Side-chain changes in a minibinder against the VapC45 PIN-like domain-containing protein

The starting design was a helical, 92-residue minibinder set against the VapC45 PIN-like domain-containing protein from Burkholderiaceae.

Target: MHALYLKHRPDVELVKCEWIHLLSTGSVDRDLLWKMLSTIGSADVVIHVRRKIGDFLPIEPAIAFIGEHIGKGQMLVSDRAFTNFVVVAHNGVAATWPQCLTRSRIDLLPRAPNATAI

Starting design: NRRKILKEQIKELKKVSPEIAKDFFELVKKIGDKALTSKNITDEEKEILAKMYEKLFGGKTTKERNELSKKHPKLQPVMVLMEFAYNDYYYN

In silico complex, binder last:
């Protein structure tokens, strides 16, 4: 996981992206994170936090994993081809890359397909 | 547009910490028009930014760091820059 991260991590222009607050009262806004992860365009995501902390998960379990690990390191979330990313910072903000979508653009995305888990 | 963003960061940082604002001003003078990306920050630049991160966020919980970030929405560019440099300096 870490070797793949180092090989494939994007060169993000940090000051140009809109960084979106994921944390609401200390917990992850799950609907917002679902929408951001959906921009990756795959059913499963590769997650890197740091050496020896990472996983490959479907989006729903990935949301729980990301929420558990915010503040333990910067997270990089991607498809297996390393084409589209969600970058999650220590302080609980995130951006889409290379799309660099605004919060208002993300808010327009479809909600999680979770008719039963709500 | 980058230079304008960085100048605004210095201005907003002065409201929070004149010391950190001075550190960032000196860094911006050295880097000139260089894009600050996750891969082109030098080791010297990373160290400076990582120390700024420690001054601003050191000893805080994730909740406290998030609240500080929300309190200063205009500082997101420099705060993210510091966080990326801090992570890279200490964990990569």
């Amino acid at each position: 996981m870490h070797a793949l991260y180092l090989k494939h991590r994007p060169d993000v222009e940090l000051v140009k992206c809109e960084w979106i607050h994921l944390l609401s009262t200390g917990s992850v806004d799950r609907d917002l994170l679902w929408k951001m992860l959906s921009t990756i365009g795959s059913a499963d995501v590769v997650i890197h936090v740091r050496r020896k902390i990472g996983d490959f998960l479907p989006i729903e379990p990935a949301i729980a994993f990301i929420g558990e690990h915010i503040g333990k390191g910067q997270m990089l979330v991607s498809d297996r081809a390393f084409t589209n990313f969600v970058v999650v910072a220590h302080n609980g903000v995130a951006a889409t890359w290379p799309q660099c979508l605004t919060r208002s653009r993300i808010d327009l995305l479809p909600r999680a397909p979770n008719a039963t888990a709500i | 547009n980058r230079r304008k963003i960085l100048k605004e960061q210095i201005k907003e940082l002065k409201k929070v910490s004149p010391e950190i604002a001075k550190d960032f001003f000196e860094l911006v003078k050295k880097i000139g028009d260089k894009a600050l990306t996750s891969k082109n920050i030098t080791d010297e630049e990373k160290e400076i930014l990582a120390k700024m991160y420690e001054k601003l966020f050191g000893g805080k919980t994730t909740k406290e760091r998030n609240e500080l970030s929300k309190k200063h929405p205009k500082l997101q560019p420099v705060m993210v820059l510091m966080e990326f440099a801090y992570n890279d300096y200490y964990y990569n």

Binder helix 5 lay across target Leu14, Trp19, Gln74 and His90, helix 4 met target Leu23, Ile70 and Asn91, and a loop reached target Asp11. All structures and outcomes here were computed predictions, not laboratory measurements. Each mutant was made from and compared with the baseline, the best design up to that point.

(1) Serine 38 to histidine, asparagine 66 to serine and asparagine 92 to aspartate came first. Ser38 had hydrogen-bonded to target Pro10, Asp11 and Val12, Asn66 to target Asn91, and Asn92 had grazed target Arg9. The changes were expected to enhance affinity and formed the new baseline. Asp92 gained a salt bridge to target Arg9 and a hydrogen bond to target Tyr5, possibly outweighing bonds lost at the other two positions.

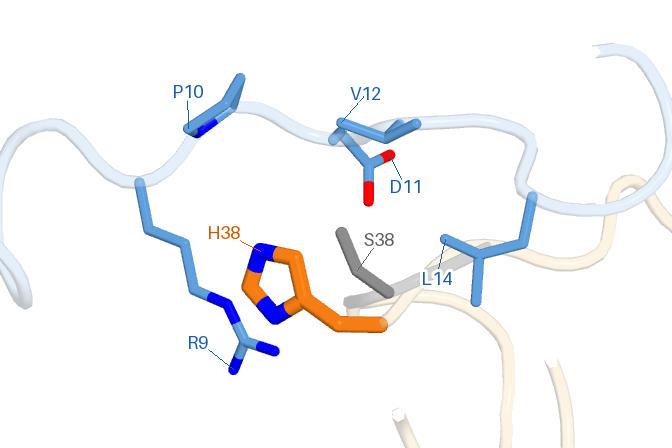
Serine 38 to histidine near target Arg9, Asp11 and Val12, with the old side chain gray, the new orange and target residues blue. The close-ups each come from a single predicted structure, whose polar contacts are dashed; the text counts only contacts that most of the models share.

(2) This mutant combined threonine 37 to isoleucine, arginine 65 to tyrosine, serine 66 to glycine and tyrosine 91 to arginine. Thr37 and Arg65 had hydrogen-bonded to target Asp11 and Asn91, respectively, while Ser66 skimmed target Leu23 and Tyr91 met target His90. The modelled interaction became far weaker. No reliable placement emerged, leaving the cause unresolved.

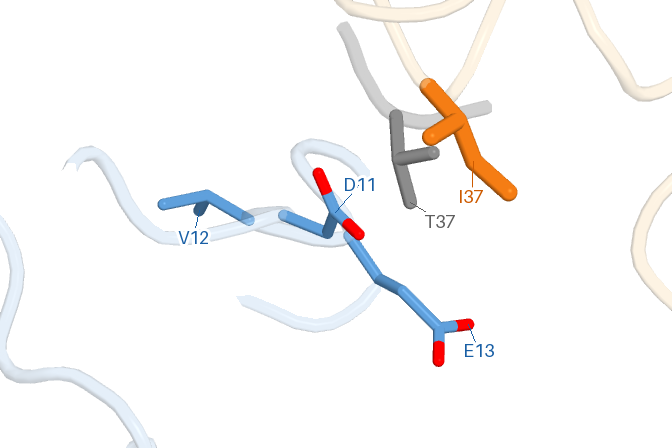
Threonine 37 to isoleucine near target Asp11, Val12 and Glu13.

(3) Isoleucine 5 to methionine, arginine 65 to phenylalanine, leucine 81 to tryptophan and aspartate 88 to arginine were combined. Ile5 and Leu81 had brushed target Val15, Arg65 had bonded to target Asn91, and Asp88 had paired with target Arg9. A large reduction in affinity was expected. The binder's position was uncertain, although repulsion between Arg88 and target Arg9 may have contributed.

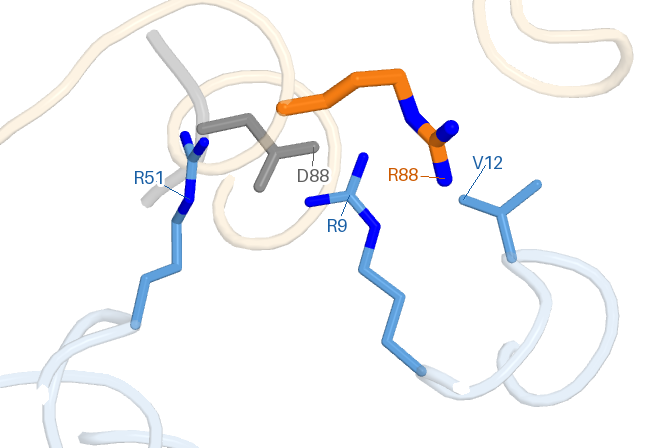
Aspartate 88 to arginine near target Arg9, Val12 and Arg51.

(4) Glutamate 83 to aspartate shortened a residue that had touched target Ala89 and bonded to the target His90 backbone. The modelled interaction grew much stronger, and this mutant became the baseline. Asp83 kept those contacts and added hydrogen bonds to the side chains of target Gln74 and His90. The shorter chain probably placed the same charge closer to both partners.

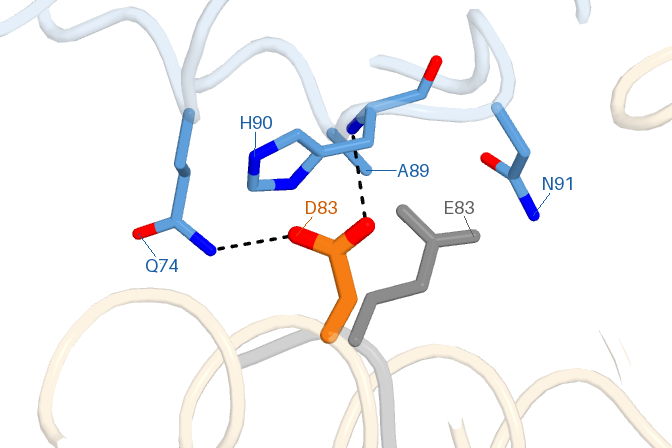
Glutamate 83 to aspartate among target Gln74, Ala89 and His90.

(5) Serine 69 to tyrosine, lysine 70 to glycine and asparagine 87 to histidine followed. Ser69 had grazed target Asn91, Lys70 had engaged target His21 and Leu23, and Asn87 had bonded to target Tyr5. Affinity was expected to fall sharply. Tyr69 reached target Val93, but the bonds to target Leu23 and Tyr5 vanished, as did those from Asp83 to the target Gln74 and His90 side chains, a plausible explanation.

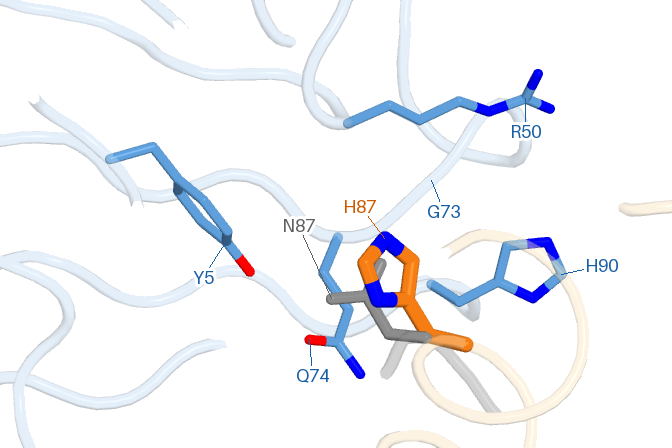
Asparagine 87 to histidine near target Tyr5, Gly73 and Gln74.

(6) Tyrosine 53 to glutamine replaced a ring in light contact with target His90. The modelled interaction weakened greatly. Gln53 held no lasting contact, binder Asp83 lost its bond to target Gln74, and binder Tyr86 left target His90. The ring may have supported these neighbours.

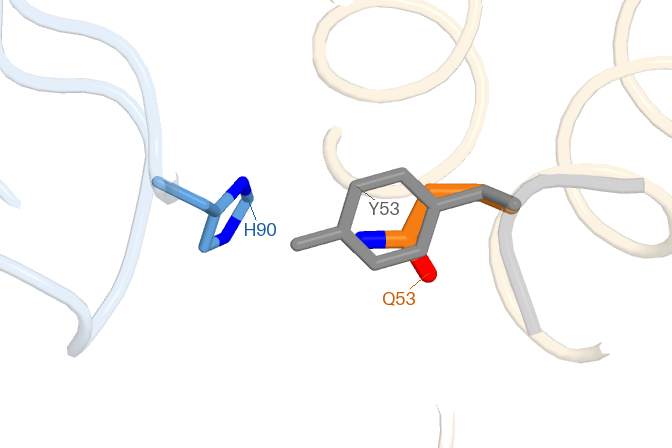
Tyrosine 53 to glutamine beside target His90.

(7) This mutant carried isoleucine 5 to leucine, leucine 36 to aspartate and phenylalanine 84 to methionine. Ile5 and Leu36 had touched target Val15, while Phe84 nestled among target Val12, Leu14, Trp19, Gln74 and Val87. The changes were expected to reduce affinity greatly. Met84 retained only target Leu14 and Gln74, and Asp36 traded nonpolar packing for a backbone bond, so poorer hydrophobic coverage was a likely cause.

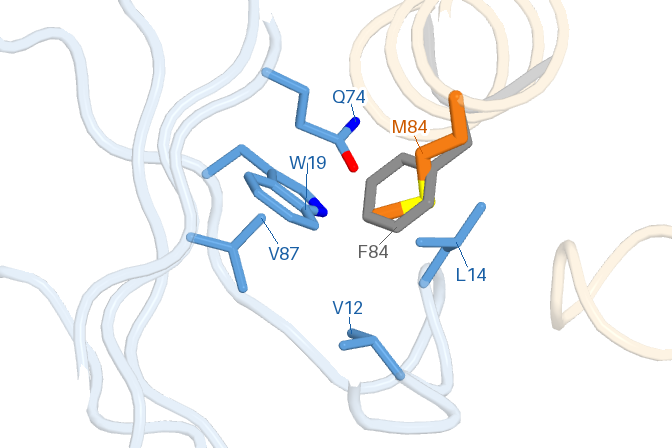
Phenylalanine 84 to methionine among target Val12, Leu14, Trp19 and Val87.

(8) Histidine 38 to aspartate, tyrosine 53 to phenylalanine and valine 80 to isoleucine were made together. His38 had skimmed target Val12, Tyr53 had brushed target His90, and Val80 had rested on target Leu14 and Trp19. Predicted affinity was essentially unchanged, and the baseline stayed. Phe53 lay against target His90 and Ile80 against target Val15 and Trp19, suggesting that similar side chains could serve.

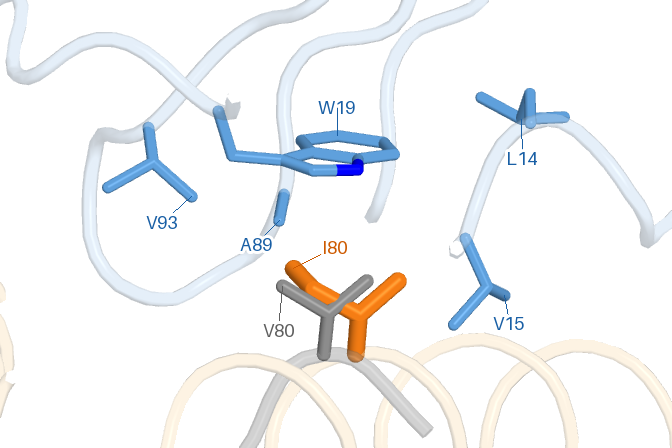
Valine 80 to isoleucine near target Leu14, Val15 and Trp19.

(9) Serine 66 to phenylalanine enlarged a residue resting on target Leu23. The modelled interaction became weaker. Phe66 additionally reached target Ile70, Gly71, Asn91 and Gly92, but binder Thr62 and Lys63 lost contacts. The ring apparently crowded out its neighbours.

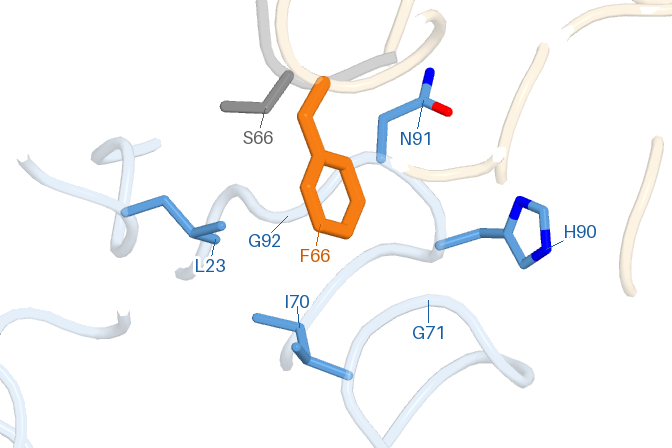
Serine 66 to phenylalanine near target Leu23, Ile70, Gly71 and Asn91.

(10) Isoleucine 5 to arginine, leucine 36 to valine and lysine 63 to leucine came next. Ile5 and Leu36 had contacted target Val15, and Lys63 had met target Gly26. The combination was expected to reduce affinity. Arg5 and Leu63 kept similar contacts, whereas Val36 merely grazed target Leu14, perhaps being too short to cover target Val15.

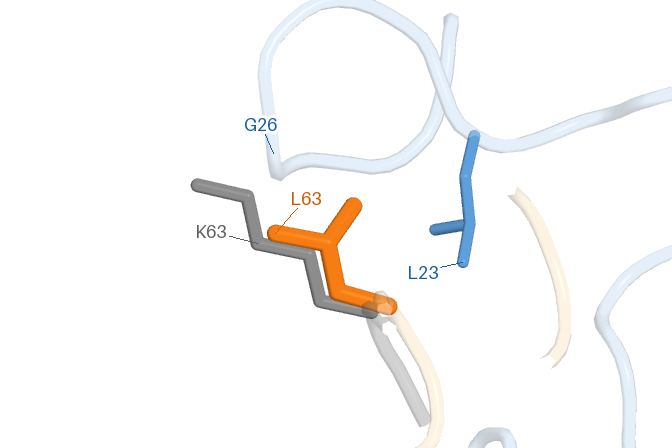
Lysine 63 to leucine near target Leu23 and Gly26.

(11) This mutant joined tyrosine 53 to histidine, lysine 70 to glutamate, phenylalanine 84 to tyrosine and asparagine 87 to methionine. The old residues had contacted target His90, His21, Trp19 and Tyr5, respectively, among others. The modelled interaction was far weaker. Without a dependable structure, no single change could be blamed.

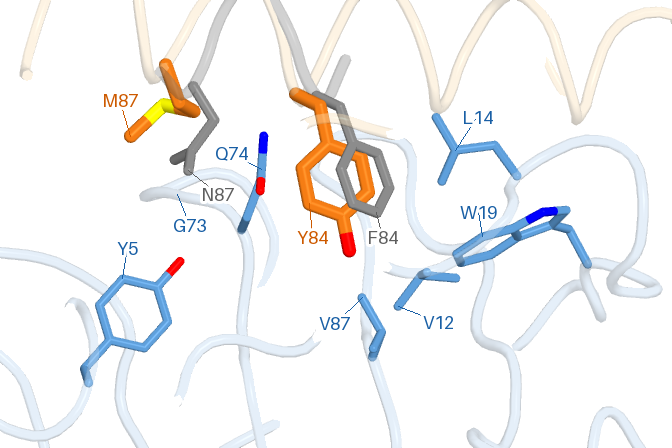
Phenylalanine 84 to tyrosine and asparagine 87 to methionine near target Tyr5, Trp19 and Gln74.

(12) Arginine 65 to lysine altered a residue lying against target Asn91. Expected affinity stayed about level, and arginine was retained. Lys65 made the same contact, so another long, positive side chain apparently sufficed here.

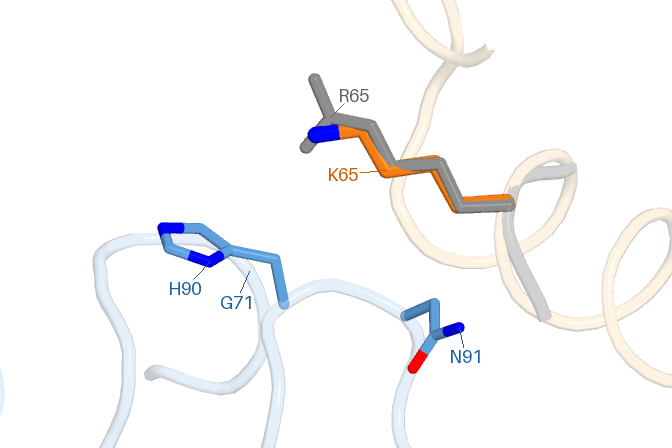
Arginine 65 to lysine near target Gly71, His90 and Asn91.

(13) Lysine 39 to arginine, lysine 63 to tyrosine, serine 66 to alanine and phenylalanine 84 to methionine were combined. Lys39 had formed a salt bridge with target Asp11, Lys63 and Ser66 had met target Gly26 and Leu23, and Phe84 had filled the patch around target Leu14. The modelled interaction weakened. The salt bridge disappeared, Met84 missed target Val12 and Val87, and binder Asp83 lost its bond to target Gln74. Any of these could have contributed.

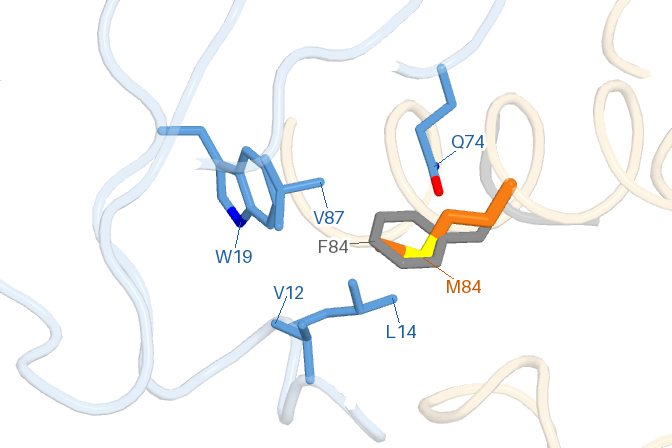
Phenylalanine 84 to methionine near target Leu14, Trp19 and Gln74.

(14) This mutant carried histidine 38 to threonine, lysine 63 to aspartate, leucine 81 to valine and aspartate 88 to glutamine. His38 had skimmed target Asp11, Lys63 and Leu81 had touched target Gly26 and Leu14, and Asp88 had paired with target Arg9. The set was expected to enhance affinity and became the baseline. Val81 kept its contact while the other changed residues loosened theirs. Binder Gln76 gained target Trp19 and binder Asp92 gained target Leu6, but the contacts did not clearly explain the improvement.

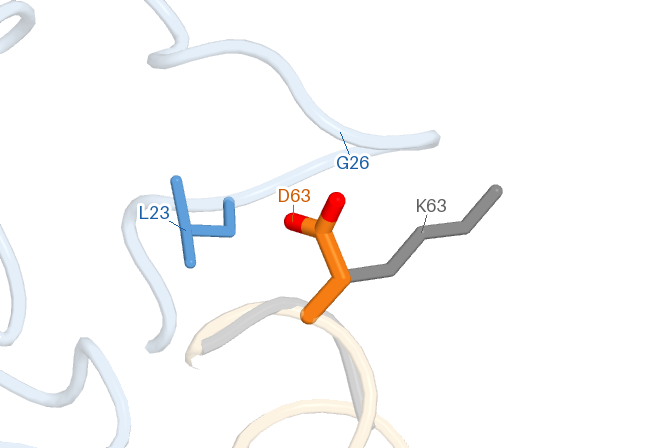
Lysine 63 to aspartate near target Leu23 and Gly26.

(15) Arginine 65 to lysine, tyrosine 86 to histidine and aspartate 92 to asparagine followed. In this baseline, Arg65 bonded to the target Gly71 and His90 backbones, Tyr86 leaned on target His90, and Asp92 paired with target Arg9. Expected affinity dropped steeply. All these contacts were lost. Since Lys65 alone had been neutral earlier, the other changes seemed likelier causes.

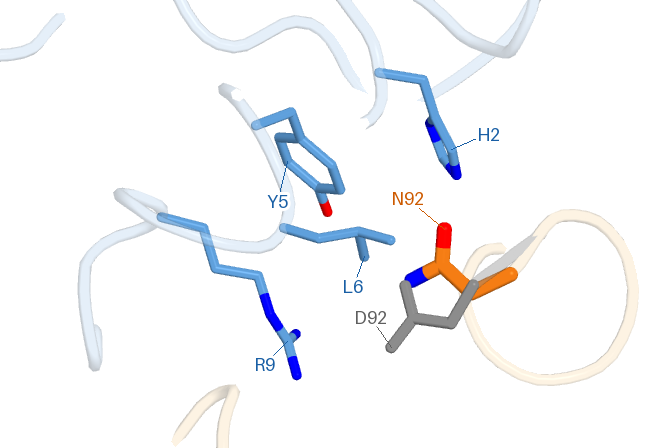
Aspartate 92 to asparagine near target Tyr5, Leu6 and Arg9.

(16) Valine 81 to leucine, aspartate 83 to tyrosine and asparagine 87 to histidine were made together. Val81 had touched target Leu14, Asp83 had bonded to target Gln74 and His90, and Asn87 to target Tyr5. The modelled interaction became much weaker. Tyr83 bonded instead to target Asn91, and His87 to the target Val49 and Gln74 backbones, apparently poor substitutes for the original network.

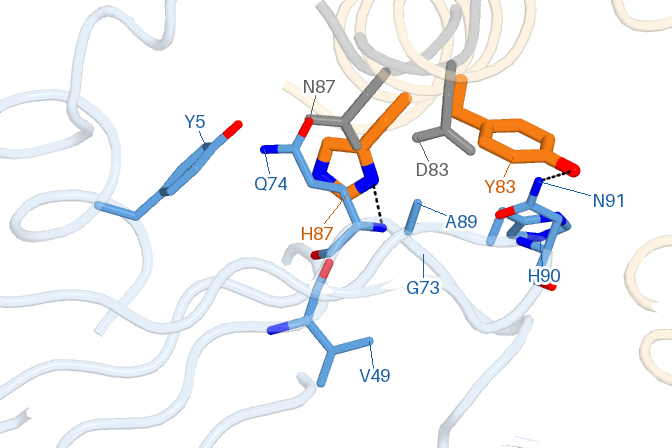
Aspartate 83 to tyrosine and asparagine 87 to histidine near target Tyr5, Gln74 and His90.

(17) This mutant combined phenylalanine 57 to aspartate, valine 80 to phenylalanine and tyrosine 86 to glutamine. Phe57 had grazed target Asn91, Val80 had covered target Leu14 and Trp19, and Tyr86 had met target His90. The changes were expected to reduce affinity greatly. The binder shifted, with Asp57 bonding to target His90 and Gln86 disengaged. Phe80 reached target Gln74 and Val87, and its bulk may have forced the move.

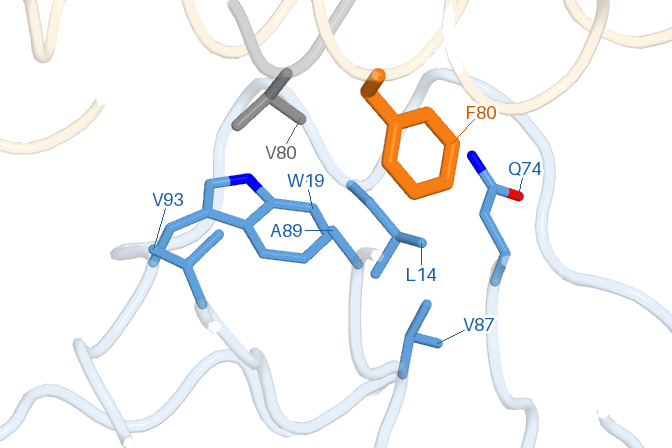
Valine 80 to phenylalanine near target Leu14, Trp19, Gln74 and Val87.

(18) Isoleucine 10 to arginine, glutamate 54 to lysine and phenylalanine 84 to methionine were combined. Of the old residues, only Phe84 had steadily touched the target, around Leu14 and Trp19. The modelled interaction weakened. Arg10 and Lys54 stayed clear and Met84 kept only target Leu14, again implicating the missing ring without isolating it.

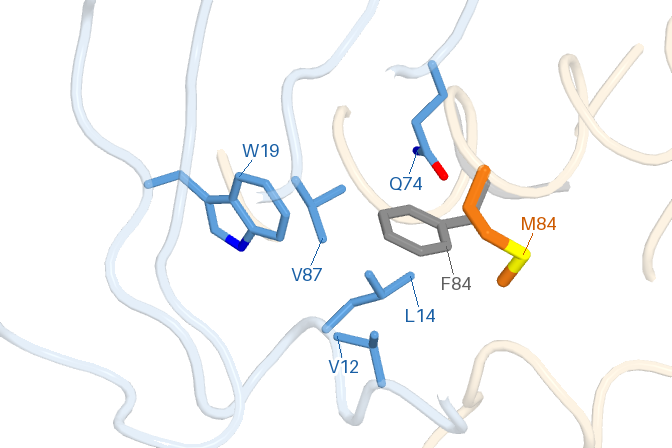
Phenylalanine 84 to methionine near target Val12, Leu14 and Trp19.

Mutant 14 was the best design overall, with a confidently modelled interface and much higher predicted affinity than the start. It differed from the start at Thr38, Asp63, Ser66, Val81, Asp83, Gln88 and Asp92.

Final design: NRRKILKEQIKELKKVSPEIAKDFFELVKKIGDKALTTKNITDEEKEILAKMYEKLFGGKTTDERSELSKKHPKLQPVMVVMDFAYNQYYYD

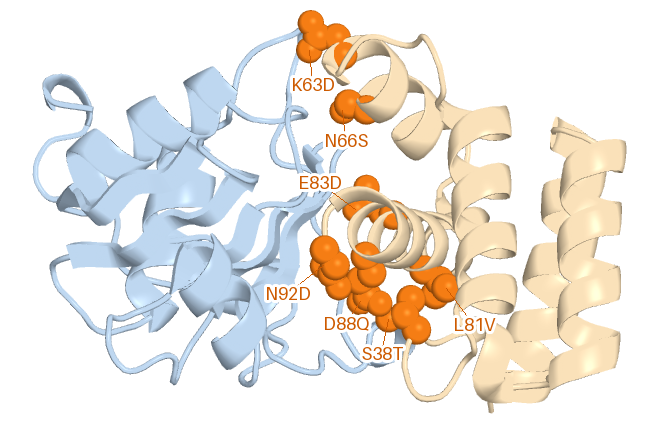
The final complex, with the target pale blue, the binder pale orange and side chains differing from the start as orange spheres.

The predictions favored a hydrophobic centre bordered by short polar side chains. Binder Phe84 covered the patch formed by target Val12, Leu14, Trp19 and Val87, flanked by aliphatic residues at binder positions 80 and 81. The clearest single gain came from Asp83, which bridged target Gln74 and His90. Tyrosine or phenylalanine at binder position 53 and Tyr86 suited target His90. On less direct evidence, the predictions also favored binder Asn87 against target Tyr5, Asp92 against target Arg9, Leu36 against target Val15, and long, positive side chains at binder positions 65 and 70.

Tested alone, glutamine at binder position 53 and phenylalanine at 66 were disfavored. Methionine at 84, histidine at 87 and replacements of Tyr86 appeared only in combinations with lower predicted affinity, and so were also best avoided.